Mutating a nanobody against a Reyranella DUF6854 protein

The target is a DUF6854 domain-containing protein from Reyranella, possibly a single domain of it: MTVTVVTRWTTPDAAASTAIAKRSKALWMKNGALDVRLNQIFTGPDTGNWLFIVVFADMAAYAKSFSTVSGSPDLQALLAENAKVGAVMHERMLLVGADI

The starting nanobody, numbered sequentially rather than by an antibody scheme, is: QVQLQESGGGLVQPGGSLRLSCAASGLTFSITVMGWFRQAPGKEREFVAMILWRIGRADYADSVKGRFTISRDNGKNTVYLQMDSLKPEDTAVYYCAAFYDYYTDSGNLGFQTSWGQGTQVTVSS

Predicted starting complex, target first:
Amino acid sequence: MTVTVVTRWTTPDAAASTAIAKRSKALWMKNGALDVRLNQIFTGPDTGNWLFIVVFADMAAYAKSFSTVSGSPDLQALLAENAKVGAVMHERMLLVGADI
Amino acid sequence: QVQLQESGGGLVQPGGSLRLSCAASGLTFSITVMGWFRQAPGKEREFVAMILWRIGRADYADSVKGRFTISRDNGKNTVYLQMDSLKPEDTAVYYCAAFYDYYTDSGNLGFQTSWGQGTQVTVSS
């Protein structure tokens, strides 16, 4: 069952933040992610917000990757860059796939 | 910042049991996951077990399924690892980990992993 982490962001500078997101994708893919996506919300109450989506094969893959990356200098640098742009992470969700 | 204190390690014979505890303290805003990792000499730190904090769903490495049980006490911010049917291959330093969210003064969401200092488990005849 896949495990997915979704973070919801706003940014005053989409071009700068999407460039940073591309580098963040590379970091997560190097560290066990199956896939990384960036989506902008086009309808609903959070229209205009961004979702950064990281997919893992299972809980074990998530636990190993997250524990390794969350404290890494590479991630901290990317988060600091995005904060300088003025981006704000509002919400983070862990999604566990249901069997259908 | 979350601080973690492990206890319960020791020396045990094959087939024996140990119970590890890990208490989280400090500025604990929102623990999402707690779990256990282990590292044997000359090997990478590897996943053992984790528990989703709010709902109590556990998951295990294949090598420990059926022998180890993770549980938690939300009121004490403490996670436990009951280790039964221990084998020499289980010999390692066991580390507690906590995954947690926090909000900065500006309302930005942060997240972090905290690690304990580790507790030695040795299984030998």
């Amino acid at each position: 069952m896949t495990v997915t982490v979704v973070t919801r962001w706003t940014t005053p500078d989409a071009a700068a933040s999407t460039a940073i997101a591309k580098r963040s994708k590379a970091l997560w893919m190097k560290n066990g992610a199956l896939d990384v996506r960036l989506n902008q919300i086009f309808t609903g109450p959070d229209t205009g917000n961004w979702l950064f989506i990281v997919v893992f094969a299972d809980m074990a893959a998530y636990a190993k990757s997250f524990s390794t990356v969350s404290g890494s200098p590479d991630l901290q640098a990317l988060l600091a860059e995005n904060a300088k742009v003025g981006a704000v992470m509002h919400e983070r969700m862990l999604l566990v796939g249901a069997d259908i | 910042q979350v601080q973690l204190q492990e206890s319960g390690g020791g020396l045990v014979q094959p087939g024996g049991s140990l119970r590890l505890s890990c208490a989280a303290s400090g500025l604990t805003f929102s623990i999402t996951v707690m779990g256990w990792f282990r590292q044997a000499p000359g090997k990478e730190r590897e996943f053992v077990a984790m528990i989703l904090w709010r709902i109590g769903r556990a998951d295990y490495a294949d090598s420990v399924k059926g022998r180890f049980t993770i549980s938690r006490d939300n009121g004490k911010n403490t996670v436990y690892l009951q280790m039964d049917s221990l084998k020499p291959e289980d010999t390692a330093v066991y580390y507690c980990a906590a995954f947690y969210d926090y909000y900065t003064d500006s309302g930005n969401l942060g997240f972090q992993t905290s690690w304990g200092q580790g507790t030695q488990v040795t299984v030998s005849s």

Every structure and outcome here comes from computation, and none from an assay.

The first mutant, R57K in the binder's CDR2, ranks about the same as the starting design. Arginine only grazes the target's V96, and lysine does likewise. Either long, positive side chain seems acceptable at so marginal a contact, and the starting design remains the current lead.

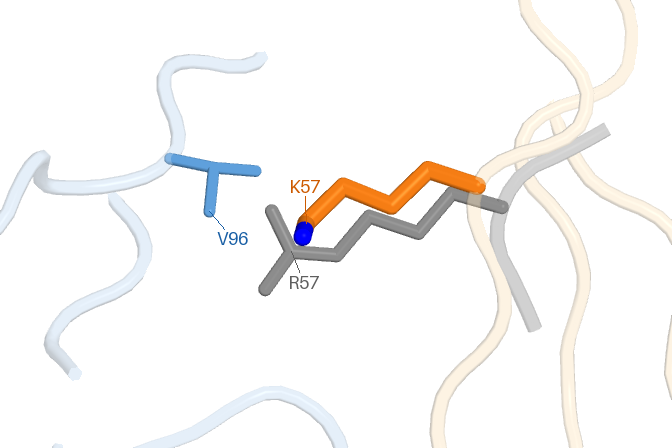
R57K near the target's V96, with the old side chain in gray, the new one in orange and target residues in blue. Throughout, dashed lines are the polar contacts of just the one model drawn; the text follows the consensus of the predictions, so the two can differ.

D101I, in CDR3, ranks far worse. The aspartate forms a salt bridge with the target's R92, whereas isoleucine finds no lasting partner, and the binder's L109 also loses its packing against that arginine. The likely cost is leaving a positive charge at the interface without its counter-charge.

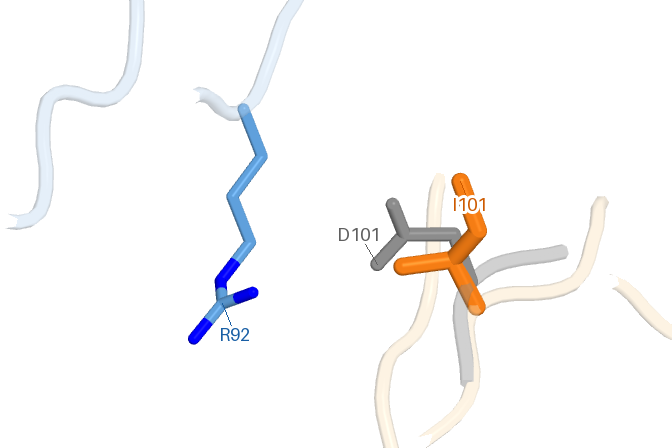
D101I and the target's R92.

T32S, in CDR1, underperforms the current lead in silico. Neither threonine nor serine makes a consistent contact with the target, so the interface offers no explanation for why removing a methyl group matters.

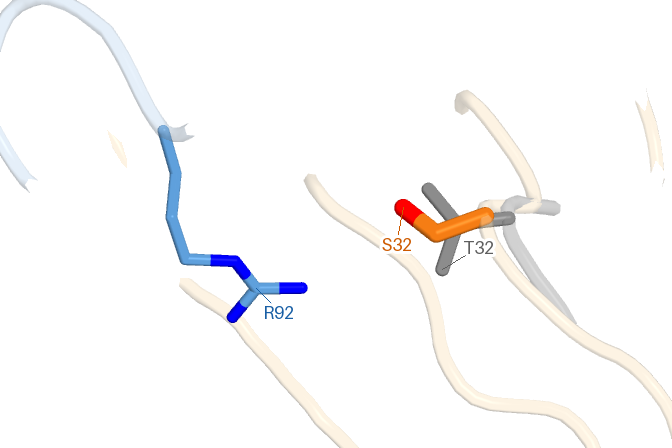
T32S, shown with the target's R92.

With D101P the design ranks far worse, and the complex cannot be placed reliably enough to read its contacts. Proline cannot supply the aspartate's salt bridge to the target's R92. It also restricts the backbone and lacks an amide hydrogen, which may disturb the loop.

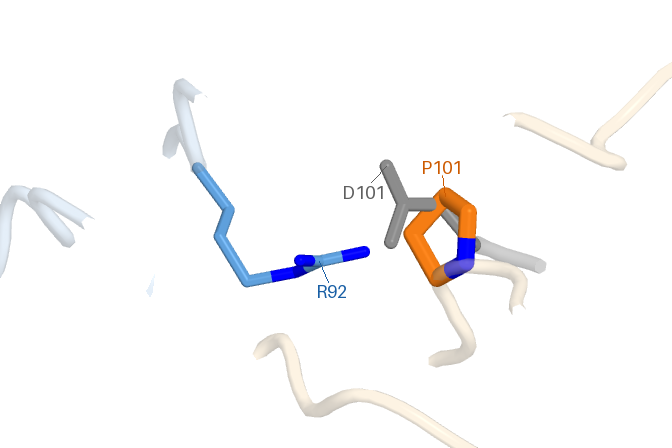
D101P overlaid on the earlier design's pose, beside the target's R92.

The double mutant T32V and Q112K ranks better and becomes the current lead. Position 32 still sits clear of the target, and lysine at 112 in CDR3 only brushes the target's S70, as glutamine did. The new contacts appear nearby: the binder's G110 makes a backbone hydrogen bond to the target's R92, and its F111 reaches the target's W28. This suggests a better-seated CDR3, but neither mutation can be credited alone.

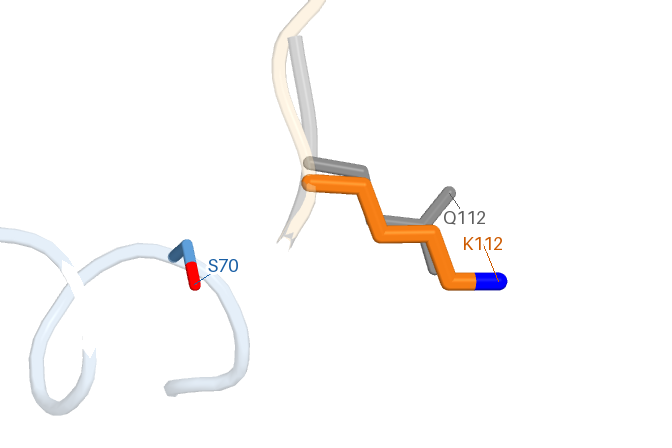
Q112K beside the target's S70.

L109M, in CDR3, leaves the ranking essentially unchanged. Like leucine, methionine pairs its backbone with that of the target's M89 and lies against M89, E91 and R92 along a target strand. The binder's F111 picks up a contact with M89, while G110 gives up its bond to R92. A flexible hydrophobic chain of similar size apparently does the same job, and leucine stays.

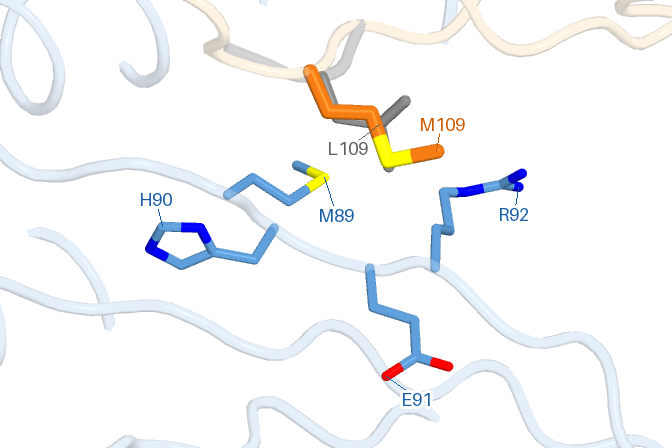
L109M along the target's M89, H90, E91 and R92.

Combining L52H in CDR2 with L109I is expected to reduce affinity. Leucine 52 rests against the target's M59, a contact the more polar histidine does not keep. Isoleucine 109 still lies along the target strand, adding H90 and a backbone hydrogen bond to R92, but its backbone no longer pairs with M89. The binder's F47, N108 and F111 also lose contact with the target's A63, V88 and R92 respectively, although F111 gains V69. Either mutation, or both, could be responsible, and neither is kept.

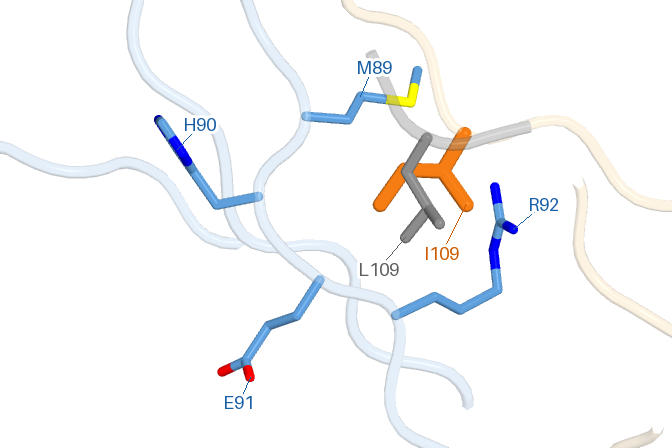
L109I with the target strand from M89 to R92.

F99Y, in CDR3, underperforms by a wide margin in silico. The phenylalanine sits against Y62, A63, F66 and S67 on a target helix. Tyrosine keeps all but S67 and hydrogen-bonds to the backbone of A63. Further along the loop, G110 loses the target's R92, and F111 trades the target's W28 for L79. Accommodating the hydroxyl probably shifts the ring and the loop, at a cost the new bond does not repay.

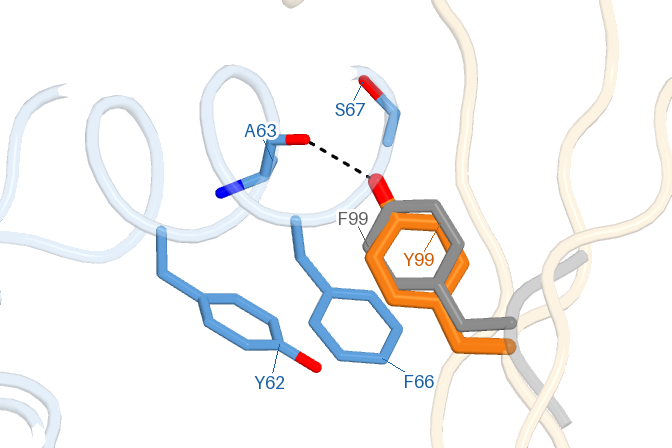
F99Y against the target's Y62, A63, F66 and S67.

N108L, also in CDR3, ranks level with the current lead and is not carried forward. Asparagine hydrogen-bonds to the backbone of the target's A87 and M89 and touches V88. Leucine instead nestles among the target's L79, N82, A83 and M89. Among other shifts, the binder's L109 swaps its backbone pairing with M89 for a bond to R92. The added packing seems roughly to offset the lost polar contacts.

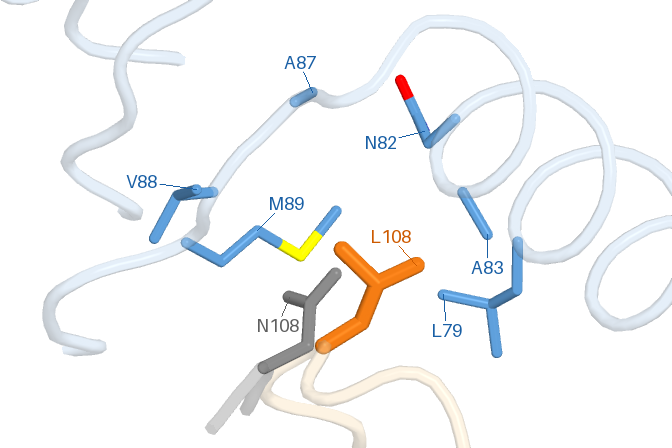
N108L among the target's L79, N82, A83, A87, V88 and M89.

M50I, in CDR2, makes no appreciable difference to the ranking. Both side chains cover the target's M59, Y62 and A63, so this patch appears to want hydrophobic bulk without being particular about its shape. Methionine is retained.

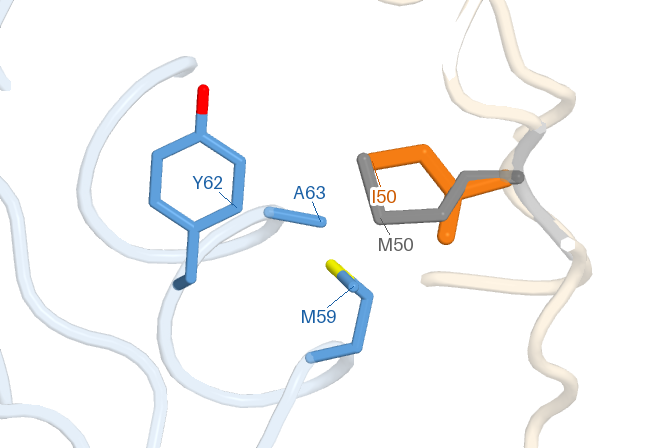
M50I facing the target's M59, Y62 and A63.

G110L, in CDR3, is expected to enhance affinity and is carried forward. Glycine offers just a backbone hydrogen bond to the target's R92, whereas leucine reaches L79 on a target helix. The neighbouring L109 now makes a backbone bond to R92 and adds contact with the target's H90, while N108 lets go of the target's A87 and V88. The gain plausibly comes from covering a hydrophobic spot that glycine cannot reach, with the arginine still engaged.

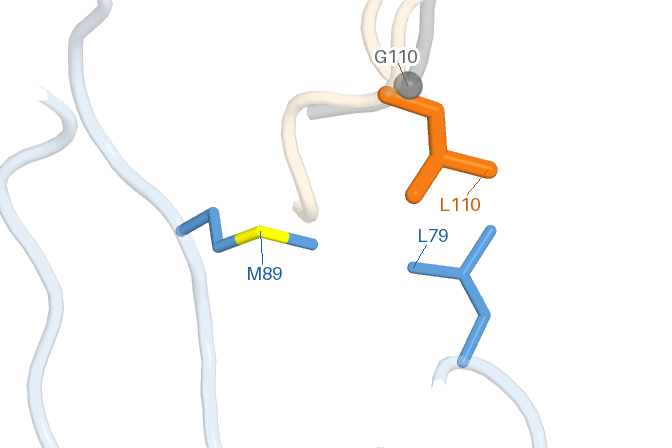
G110L with the target's L79 and M89.

F99Q ranks far below the current lead. Glutamine hydrogen-bonds to the target's Y62 and touches Y62 and F66, but it gives up the ring's contacts with A63 and S67. The binder's F111 slips from the target's W28 to M89, and L109 loses its bond to R92. As with tyrosine, a new hydrogen bond seems a poor exchange for the fit of phenylalanine.

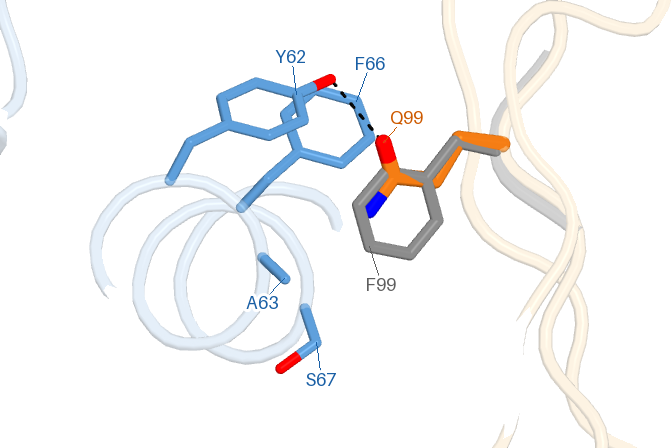
F99Q at the target's Y62, A63, F66 and S67.

The F111Y mutant ranks worse. This CDR3 phenylalanine sits among the target's W28, F66, S70, L75 and R92. Tyrosine keeps most of these but exchanges W28 for M89, and the binder's L109 loses both its contact with H90 and its backbone bond to R92. The pocket is largely hydrophobic and probably cannot take a hydroxyl without the ring moving.

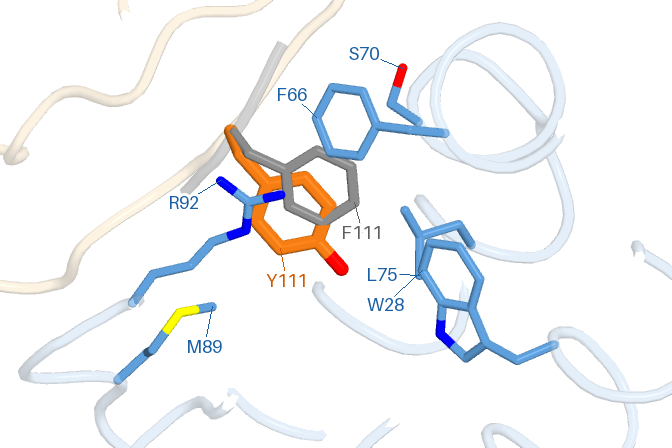
F111Y surrounded by the target's W28, F66, S70, L75, M89 and R92.

V33A, in CDR1, outperforms the current lead in silico and replaces it. Valine only skims the target's Y62 and L94, and alanine makes no persistent contact. The binder's L52 now reaches the target's L94, while F99 loses Y62 and T113 loses a hydrogen bond to S70. The smaller side chain may give its neighbours room to settle, though these mixed changes do not clearly account for the gain.

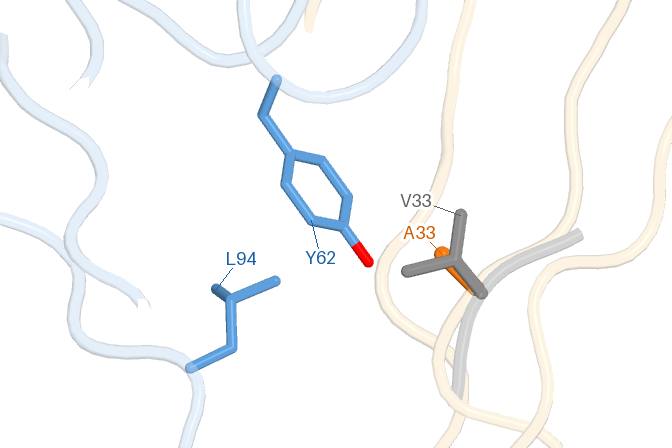
V33A near the target's Y62 and L94.

F99L is expected to reduce affinity sharply. In the current lead the ring contacts the target's A63, F66 and S67, while leucine touches only Y62 and F66. The binder's Y103 and L109 also lose their hold on the target's H90. Since leucine is nonpolar, hydrophobicity alone seems insufficient here. Tyrosine, glutamine and leucine all lose S67, which points to a need for phenylalanine's particular shape.

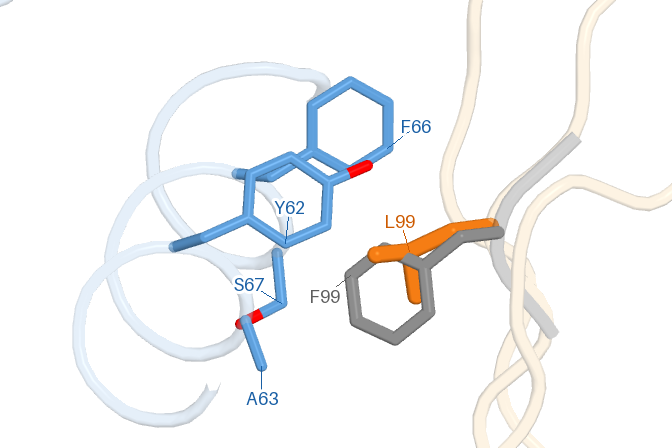
F99L beside the target's Y62, A63, F66 and S67.

L110V ranks worse than the current lead. Valine no longer reaches the target's L79 and makes only a glancing contact with R92, and the binder's L109 loses its backbone bond to that arginine. The shorter, β-branched side chain probably cannot span the gap, which supports the idea that leucine's reach is what helps.

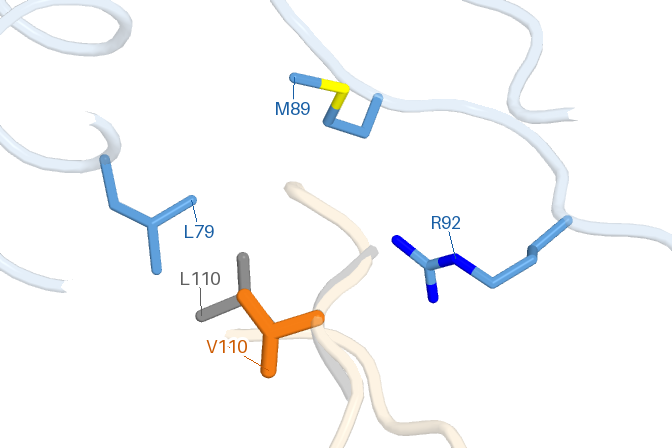
L110V with the target's L79, M89 and R92.

Together, D101V and F111L underperform heavily in silico. Valine touches the target's R92 but cannot form the salt bridge. Leucine keeps the same neighbours as phenylalanine 111 and adds a backbone hydrogen bond with the target's G71. Meanwhile the binder's Y103, N108 and L109 lose their hydrogen bonds to the target backbone at H90 and M89. The other substitutions at 101 make the missing charge a likely cause, but the effect of F111L cannot be separated from it.

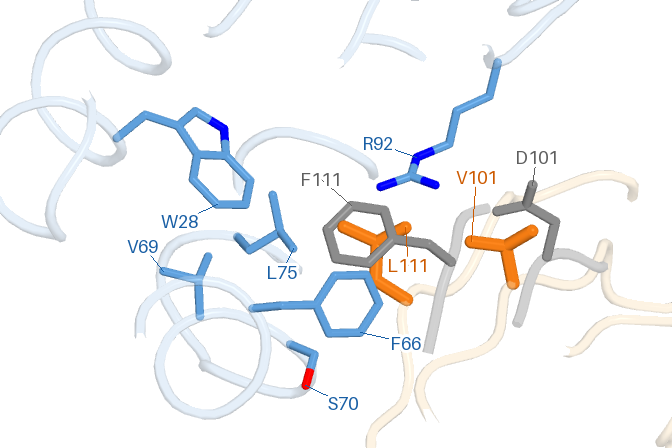
D101V and F111L with the target's W28, F66, V69, S70, L75 and R92.

The best design overall carries T32V, V33A, G110L and Q112K. It ranks far better than the starting nanobody, and its interface is predicted with confidence.

Its sequence is: QVQLQESGGGLVQPGGSLRLSCAASGLTFSIVAMGWFRQAPGKEREFVAMILWRIGRADYADSVKGRFTISRDNGKNTVYLQMDSLKPEDTAVYYCAAFYDYYTDSGNLLFKTSWGQGTQVTVSS

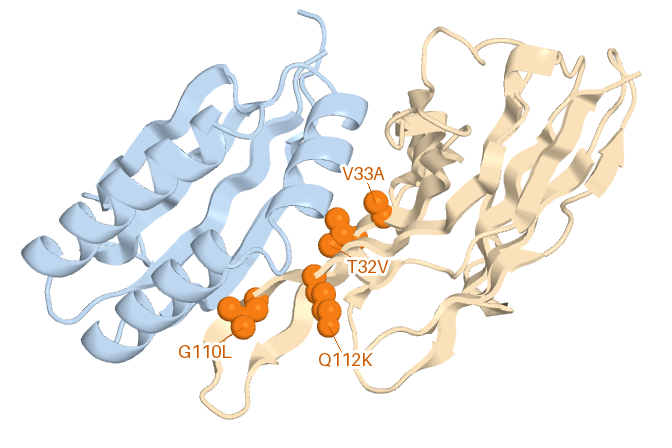
The final complex, with the target in pale blue, the binder in pale orange and the side chains that differ from the start as orange spheres.

The predictions favor a binder whose CDR3 engages both the target's helices and its strand from M89 to R92. They are most demanding at two binder positions: phenylalanine at 99, against the target's A63, F66 and S67, and aspartate at 101, paired with the target's R92. They also prefer phenylalanine over tyrosine at 111, in the pocket lined by the target's W28, F66 and L75, and a hydrophobic side chain at 110 that is long enough to reach the target's L79, as leucine is.

There is more freedom elsewhere in the modelled interface. Binder position 109 takes leucine or methionine along the target strand, 108 takes asparagine or leucine, and 57 takes arginine or lysine. Methionine or isoleucine at 50, together with L52 and the framework's F37, F47 and W115, provides hydrophobic cover for the target's helical face between M59 and S67. Alanine is preferred to valine at 33, and V32 and K112 are favored as a pair, though none of these makes substantial contact with the target.

The predictions argue against removing the negative charge at binder position 101, adding a hydroxyl to the ring at 99 or 111, replacing the ring at 99 with leucine or glutamine, shortening 110 to valine, and putting serine at 32.